# Nanobody substitutions against a Pseudomonas syringae haemolysin-type calcium binding-related protein

Target, a haemolysin-type calcium binding-related domain-containing protein from the Pseudomonas syringae group (possibly a single domain): MLQFGTDVSLEDLWFRRSGSDLEVSIIDTNDKVLVSNWYAANDYQVDQFKTADGKTLLDSQVQSLVDKMGSFGVDAGAERNLTAAQQPQLDTVLAANWQ

Starting nanobody (VHH): QVQLQESGGGLVQPGGSLRLSCAASGSTFSITTMGWYRQVPGKERELVATINDFGRTRFADSARGRFTISRGNAKNTVYLQMNNLKPEDTAVYYCWSRSFLPGYTLTWGQGTQVTVSS

Predicted complex (target, then binder):
Amino acid sequence: MLQFGTDVSLEDLWFRRSGSDLEVSIIDTNDKVLVSNWYAANDYQVDQFKTADGKTLLDSQVQSLVDKMGSFGVDAGAERNLTAAQQPQLDTVLAANWQ
Amino acid sequence: QVQLQESGGGLVQPGGSLRLSCAASGSTFSITTMGWYRQVPGKERELVATINDFGRTRFADSARGRFTISRGNAKNTVYLQMNNLKPEDTAVYYCWSRSFLPGYTLTWGQGTQVTVSS
């Protein structure tokens, strides 16, 4: 289980593949976490991510976020620049996967 | 249902200041994010600033350093303080709110006109 700090909500997190690793960053900051070997065939992973307000993302749901977030073509550090049309597309995937 | 009511728009000279207010009413307990977008005619709405229920803020580059956002969580109210206004800040400003759980909802206000003109 990976627990985020008290000021972090599910909408503040960006999930991205970084080589063999999963990168989880806080939008509009330089703060990030690498989960080593997330994509390695034999290595094991964090089983869930939690925000301080009790929201949970299971490891099986992470790839849906990675795929959707990657589909926007936004460079690292520019995630705040989603358009008003793009933001609901992301929000829908967030709402479907966080619990 | 959530309803949003904006106030505080108007006409101001370059270099001036305005404060926008937005009050949420109705089923507001699940709102996690409030903020402001703006729209210039013929363009898409663009982010100005957001604030979440923990107080974390985001700003568009055009607003950073000139605008501040704050939230009175007990009243479900958000404020946008706009300083050093420029003609390019002229737009309709829309209050916006979002909740994710138990179900996703997104609400827009009706908009308030801000005009920066000498």

The site is largely acidic. It includes target loop residues D7 to S9, I27 and D28, and helical residues E11, D12, P88, D91 and A95. In the starting binder, CDR2 faces the region around target D7 and D12, CDR3 meets E11 and the helix bearing D91, and the framework reaches D28, R80 and A84.

All structures and binding outcomes here come from computation, and none has been measured. Numbering is sequential along each chain and follows no antibody scheme. Each round modifies the baseline, meaning the best design so far.

## Round 1: R56Y/L106V

R56Y/L106V is predicted to be strongly affinity-lowering. In the baseline, CDR2 residue R56 forms salt bridges with target D7 and D12 and a hydrogen bond to the D7 backbone, while CDR3 residue L106 rests against target P88. The variant cannot be placed reliably on the target.

Tyrosine removes a positive charge from an acidic patch, and valine has less reach than leucine. Either could be responsible, and the starting design remains the baseline.

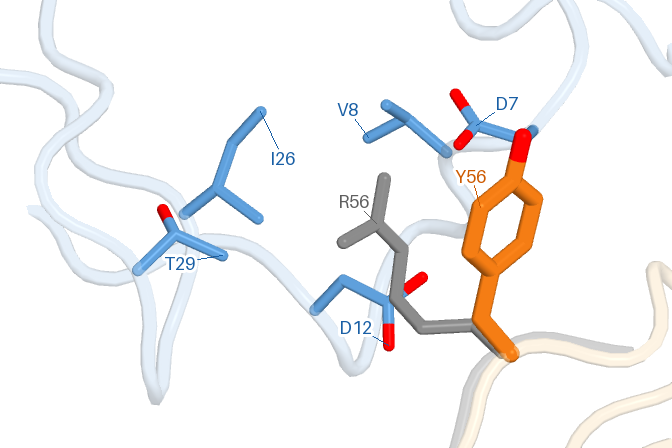
R56Y near target D7, D12 and I26, with the variant laid onto the earlier design's pose, the old side chain in gray, the new one in orange and target residues in blue. The close-ups each come from a single predicted structure, whose polar contacts are dashed; the description keeps to bonds found in a majority of the models.

## Round 2: F54Y

F54Y marks a large predicted regression from the baseline. Binder F54, in CDR2, lies against target D7, V8, S9 and D53, whereas the tyrosine variant has no dependable binding mode. The added hydroxyl might be awkward to accommodate here, but the contacts do not establish a cause. The substitution is dropped.

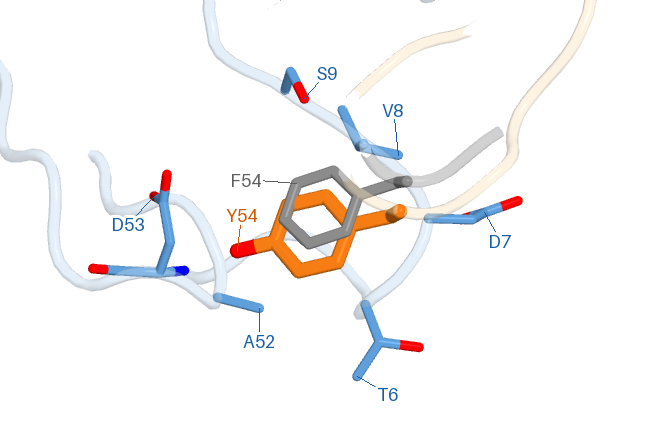
F54Y beside target D7, V8, S9 and D53.

## Round 3: L106Y

In terms of predicted binding, L106Y is an improvement over the baseline. The tyrosine keeps leucine's contact with target P88 and adds a hydrogen bond to target D91. A ring suits the nonpolar face of proline, and its hydroxyl can donate to a carboxylate, which plausibly explains the gain.

The wider interface also adjusts. Binder R56 now touches target I26, binder R58 reaches D28, and the backbone of binder F59 hydrogen-bonds to D28. Binder T33 loses its hydrogen bond to target E11, R58 its salt bridge with D12, and R98 its close packing with D91. L106Y enters the baseline.

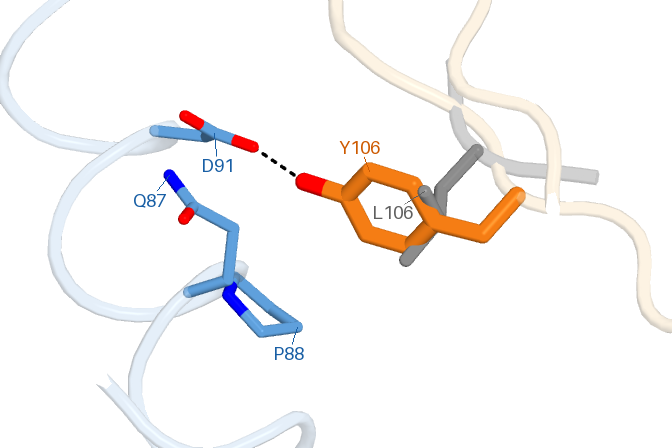
L106Y with target Q87, P88 and D91.

## Round 4: F54Y/P102G

The binder bearing F54Y/P102G is expected to hold the target better than the baseline does. Y54 lies against target D7 and S9, just as F54 does in this background. CDR3 position 102 makes no consistent target contact as either proline or glycine.

These contacts do not explain the gain. Glycine may let CDR3 settle more comfortably, or the earlier L106Y may change how tyrosine fits at 54. The contrast with round 2 suggests that F54Y depends on its context. Both substitutions are carried forward, with neither credited alone.

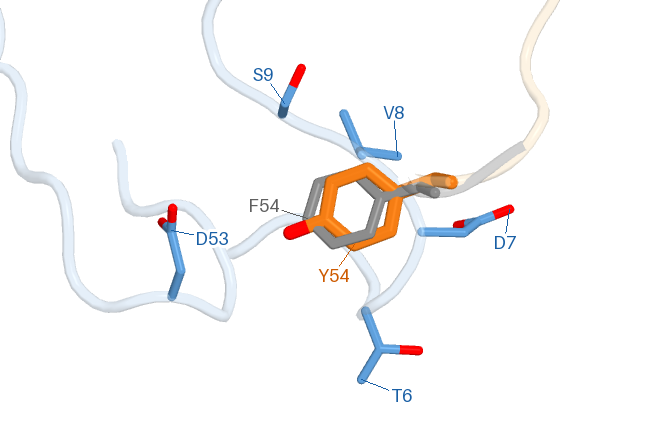
F54Y next to target D7, S9 and neighboring loop residues.

## Round 5: R58G

Introducing R58G decreases predicted affinity. In CDR2, R58 hydrogen-bonds to the backbone of target E11 and lies along I27, D28 and R80. Glycine only grazes D28 and R80.

Binder D61 also loses its salt bridge with target R80, the F59 backbone its hydrogen bond to R80, and R56 its contact with I26. New hydrogen bonds, from binder E44 to target T83 and binder D61 to target N81, do not make up the difference. The long arginine probably fills space and steadies its neighbors, and the baseline keeps it.

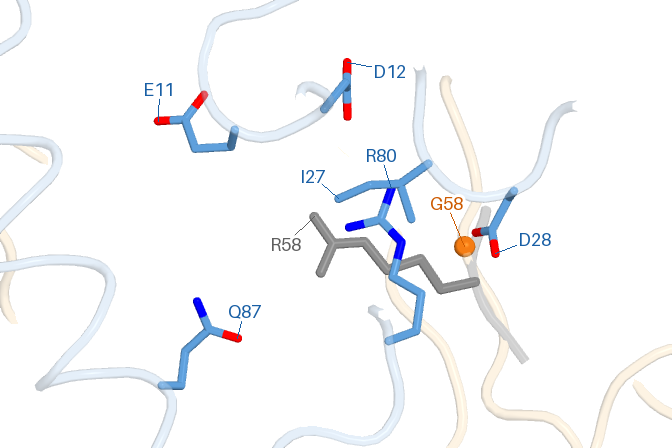
R58G among target E11, I27, D28 and R80.

## Round 6: F59M

The binder with F59M should, by prediction, bind more avidly than the baseline. The backbone of CDR2 residue F59 hydrogen-bonds to target D28 and R80, and with methionine only the D28 bond remains. No added contact accounts for the improvement. A flexible side chain may help this segment sit better, though that is conjecture. F59M joins the baseline.

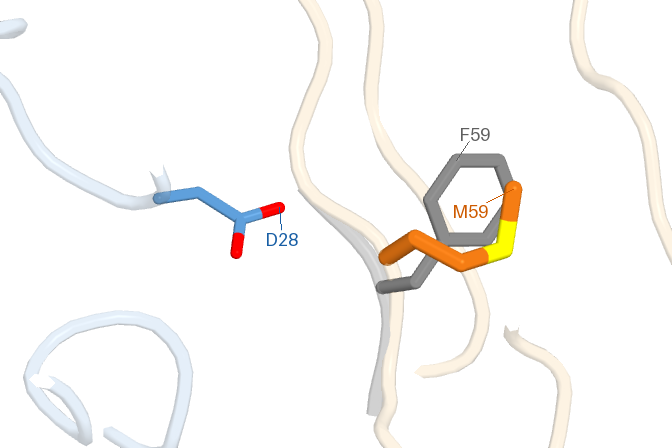
F59M beside target D28.

## Round 7: M59F/Y106D

M59F/Y106D is computed to be sharply affinity-lowering. The baseline's M59 backbone bonds to target D28, and Y106 engages P88 and D91, but the variant finds no reliable position.

M59F simply restores the round 4 design, which does have a defined binding mode, so that loss points to Y106D. Aspartate removes the ring from P88 and probably brings a repelling charge toward D91. Neither substitution is kept.

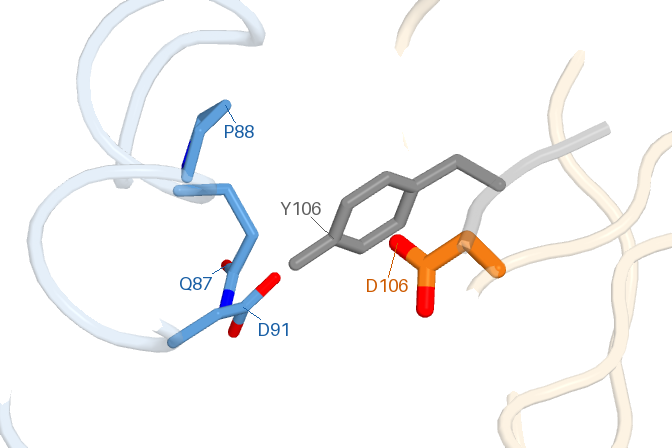
Y106D with target Q87, P88 and D91.

## Round 8: R98Y

R98Y is a major regression in modelled binding. CDR3 residue R98 lies against target E11 and forms a salt bridge with D91, and with tyrosine the arrangement of the complex becomes uncertain. A positive charge suits a position flanked by carboxylates, and a neutral ring presumably cannot replace it. R98 stays.

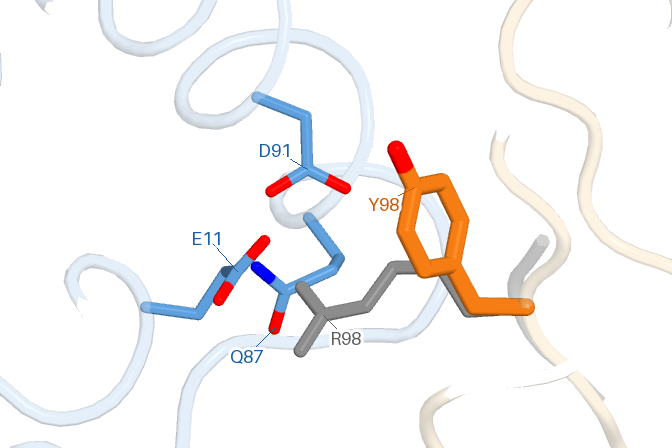
R98Y near target E11, Q87 and D91, with the variant laid onto the earlier design's pose.

## Round 9: Y104L

For predicted binding, Y104L is a long step backward. In the current baseline, CDR3 residue Y104 hydrogen-bonds to target E11 and nestles against E11, D91 and A95, linking separate helices. The leucine variant yields no trustworthy placement. Leucine is nonpolar but lacks both the flat ring and the hydroxyl, either of which may matter. Y104 is retained.

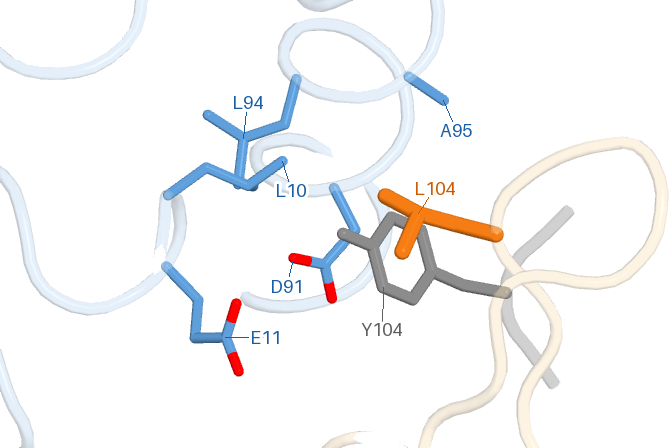
Y104L among target E11, D91 and A95.

## Round 10: Y54F/Y106R

The binder bearing Y54F/Y106R is expected to hold the target far less well than the baseline. Y54 normally touches target D7 and S9, and Y106 meets P88 and D91, but the variant has no settled orientation.

Arginine could in principle pair with D91, yet it may cover P88 less well than a ring. Because position 54 also changes, the cause remains unassigned. Both tyrosines stay.

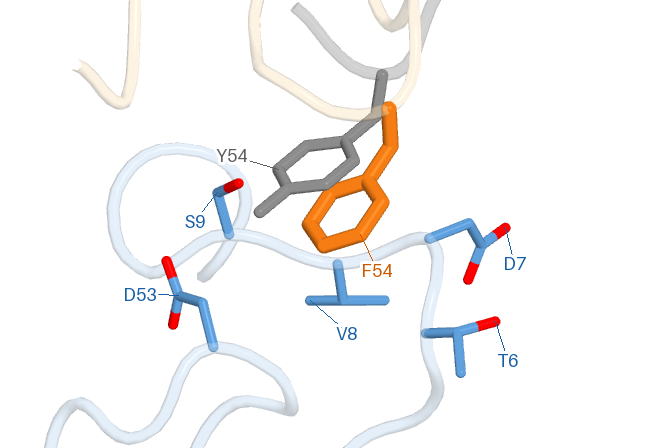
Y54F beside target D7, V8 and S9.

## Round 11: Y54L/R98Y

Introducing Y54L/R98Y greatly decreases predicted affinity. The substitutions remove the ring beside target D7 and S9 and the charge paired with target D91, and no credible complex emerges. R98Y alone has a similar effect in round 8, so this result says little about leucine at 54. The baseline is unchanged.

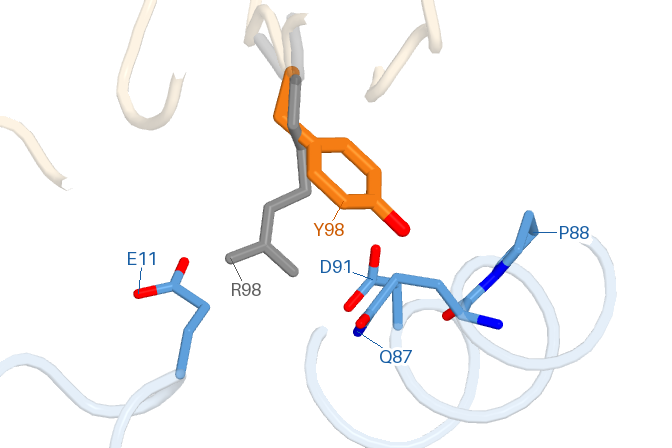
R98Y near target E11, P88 and D91, with the variant laid onto the earlier design's pose.

## Round 12: T57P/Y104W

The binder with T57P/Y104W is predicted to bind much less avidly than the baseline. CDR2 residue T57 only brushes target D28, while Y104 engages E11, D91 and A95. The variant's position on the target is unresolved.

Proline could distort the backbone between binder R56 and R58. Tryptophan is bulkier than tyrosine and holds its hydrogen-bond donor in a different place. The effects cannot be separated, and both substitutions are discarded.

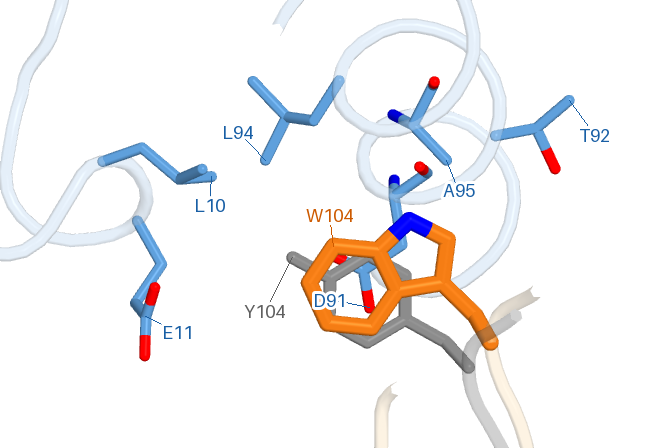
Y104W among target E11, D91, L94 and A95.

## Round 13: Y106F

Y106F is modelled as strongly affinity-lowering. Phenylalanine preserves the ring that meets target P88 but lacks the hydroxyl that bonds to D91, and the variant cannot be positioned with confidence.

This comparison suggests that the hydrogen bond matters greatly in the current design. It is not a universal requirement, since the starting design adopts a binding mode with leucine here. Y106 remains.

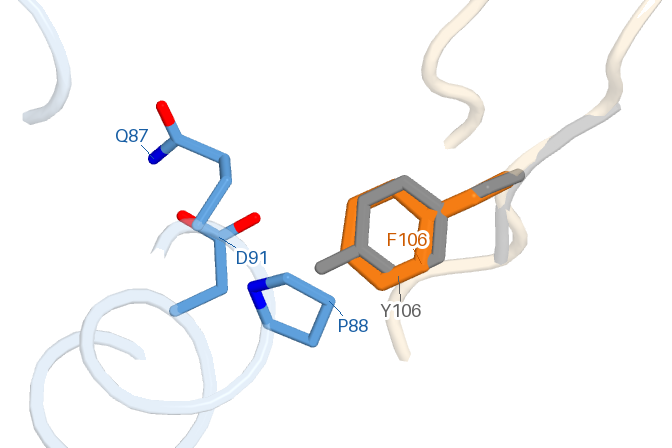
Y106F near target P88 and D91, with the variant laid onto the earlier design's pose.

## Round 14: Y104Q

Y104Q represents a steep predicted regression. Glutamine could donate a hydrogen bond, as Y104 does to target E11, but it offers no broad surface against D91 and A95. No convincing binding mode is found. Polarity alone appears insufficient, and the baseline keeps tyrosine.

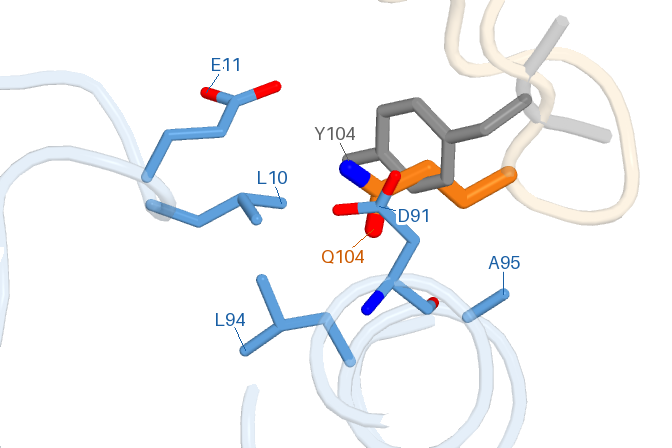
Y104Q with target E11, D91 and A95.

## Round 15: Y104R

In computed binding, Y104R falls far behind the baseline. A positive charge might seem suited to target E11 and D91, both of which Y104 touches, yet the variant has no reliable placement. Together with the leucine and glutamine results, this suggests that the position needs tyrosine's combination of rigid shape and a well-placed hydroxyl. The substitution is not adopted.

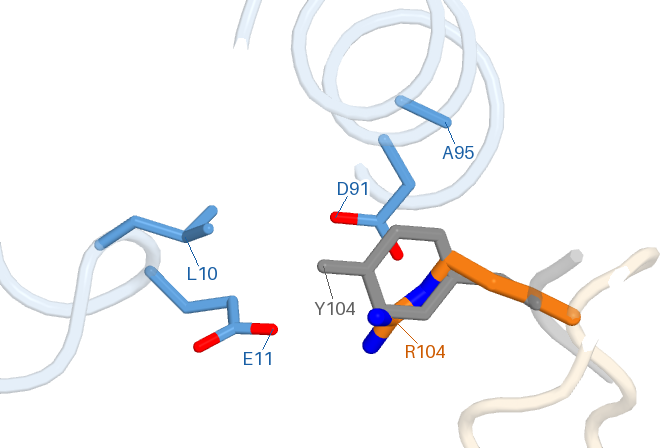
Y104R near target E11, D91 and A95, with the variant laid onto the earlier design's pose.

## Round 16: R98S

The binder bearing R98S is expected to attach far more weakly than the baseline. Serine is uncharged and probably too short to reproduce R98's contact with target E11, and it cannot form the salt bridge with D91. The complex is again poorly defined. Since both a small and a large neutral replacement fare badly, charge is the likely common factor. R98 is kept.

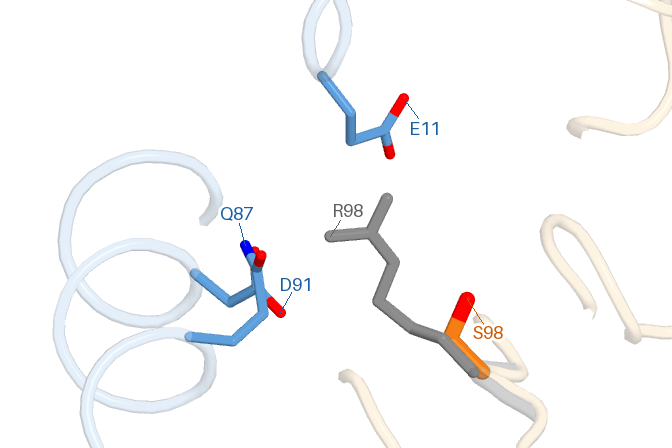
R98S with target E11, Q87 and D91.

## The final design and what the target favors

The best design is the round 6 baseline, carrying F54Y/F59M/P102G/L106Y: QVQLQESGGGLVQPGGSLRLSCAASGSTFSITTMGWYRQVPGKERELVATINDYGRTRMADSARGRFTISRGNAKNTVYLQMNNLKPEDTAVYYCWSRSFLGGYTYTWGQGTQVTVSS

It is predicted to bind far better than the starting nanobody, although its modelled interface is only moderately certain.

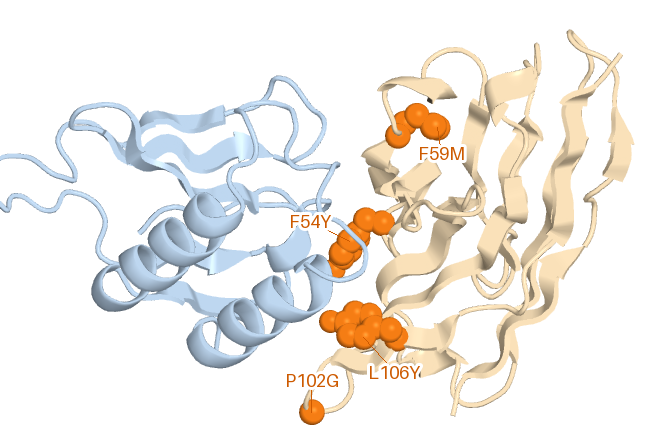
The whole final complex, with the target in pale blue, the binder in pale orange and side chains that differ from the start as orange spheres.

The predictions favor a CDR3 that meets target E11 and D91 with a specific mix of charge and aromatic hydrogen-bond donors. Binder position 98 favors arginine, paired with D91. Position 104 favors tyrosine, bonding to E11 while covering D91 and A95. Position 106 also favors tyrosine, with its ring on P88 and its hydroxyl on D91.

In CDR2, the predictions favor a long arginine at 58, running along target I27, D28 and R80, and methionine over phenylalanine at 59. R56 complements target D7, though it is never changed alone. Y54 is supported only in combination with G102 and Y106. Binder N52 bonds to target D12, and framework residues D61 and R64 pair with target R80 and D28, but these positions are untested.

The changes to avoid, according to the predictions, are neutral residues at 98, glycine at 58, aspartate or phenylalanine at 106, and leucine, glutamine or arginine at 104. Although the site is acidic, added positive charge does not appear to substitute for a well-fitted tyrosine.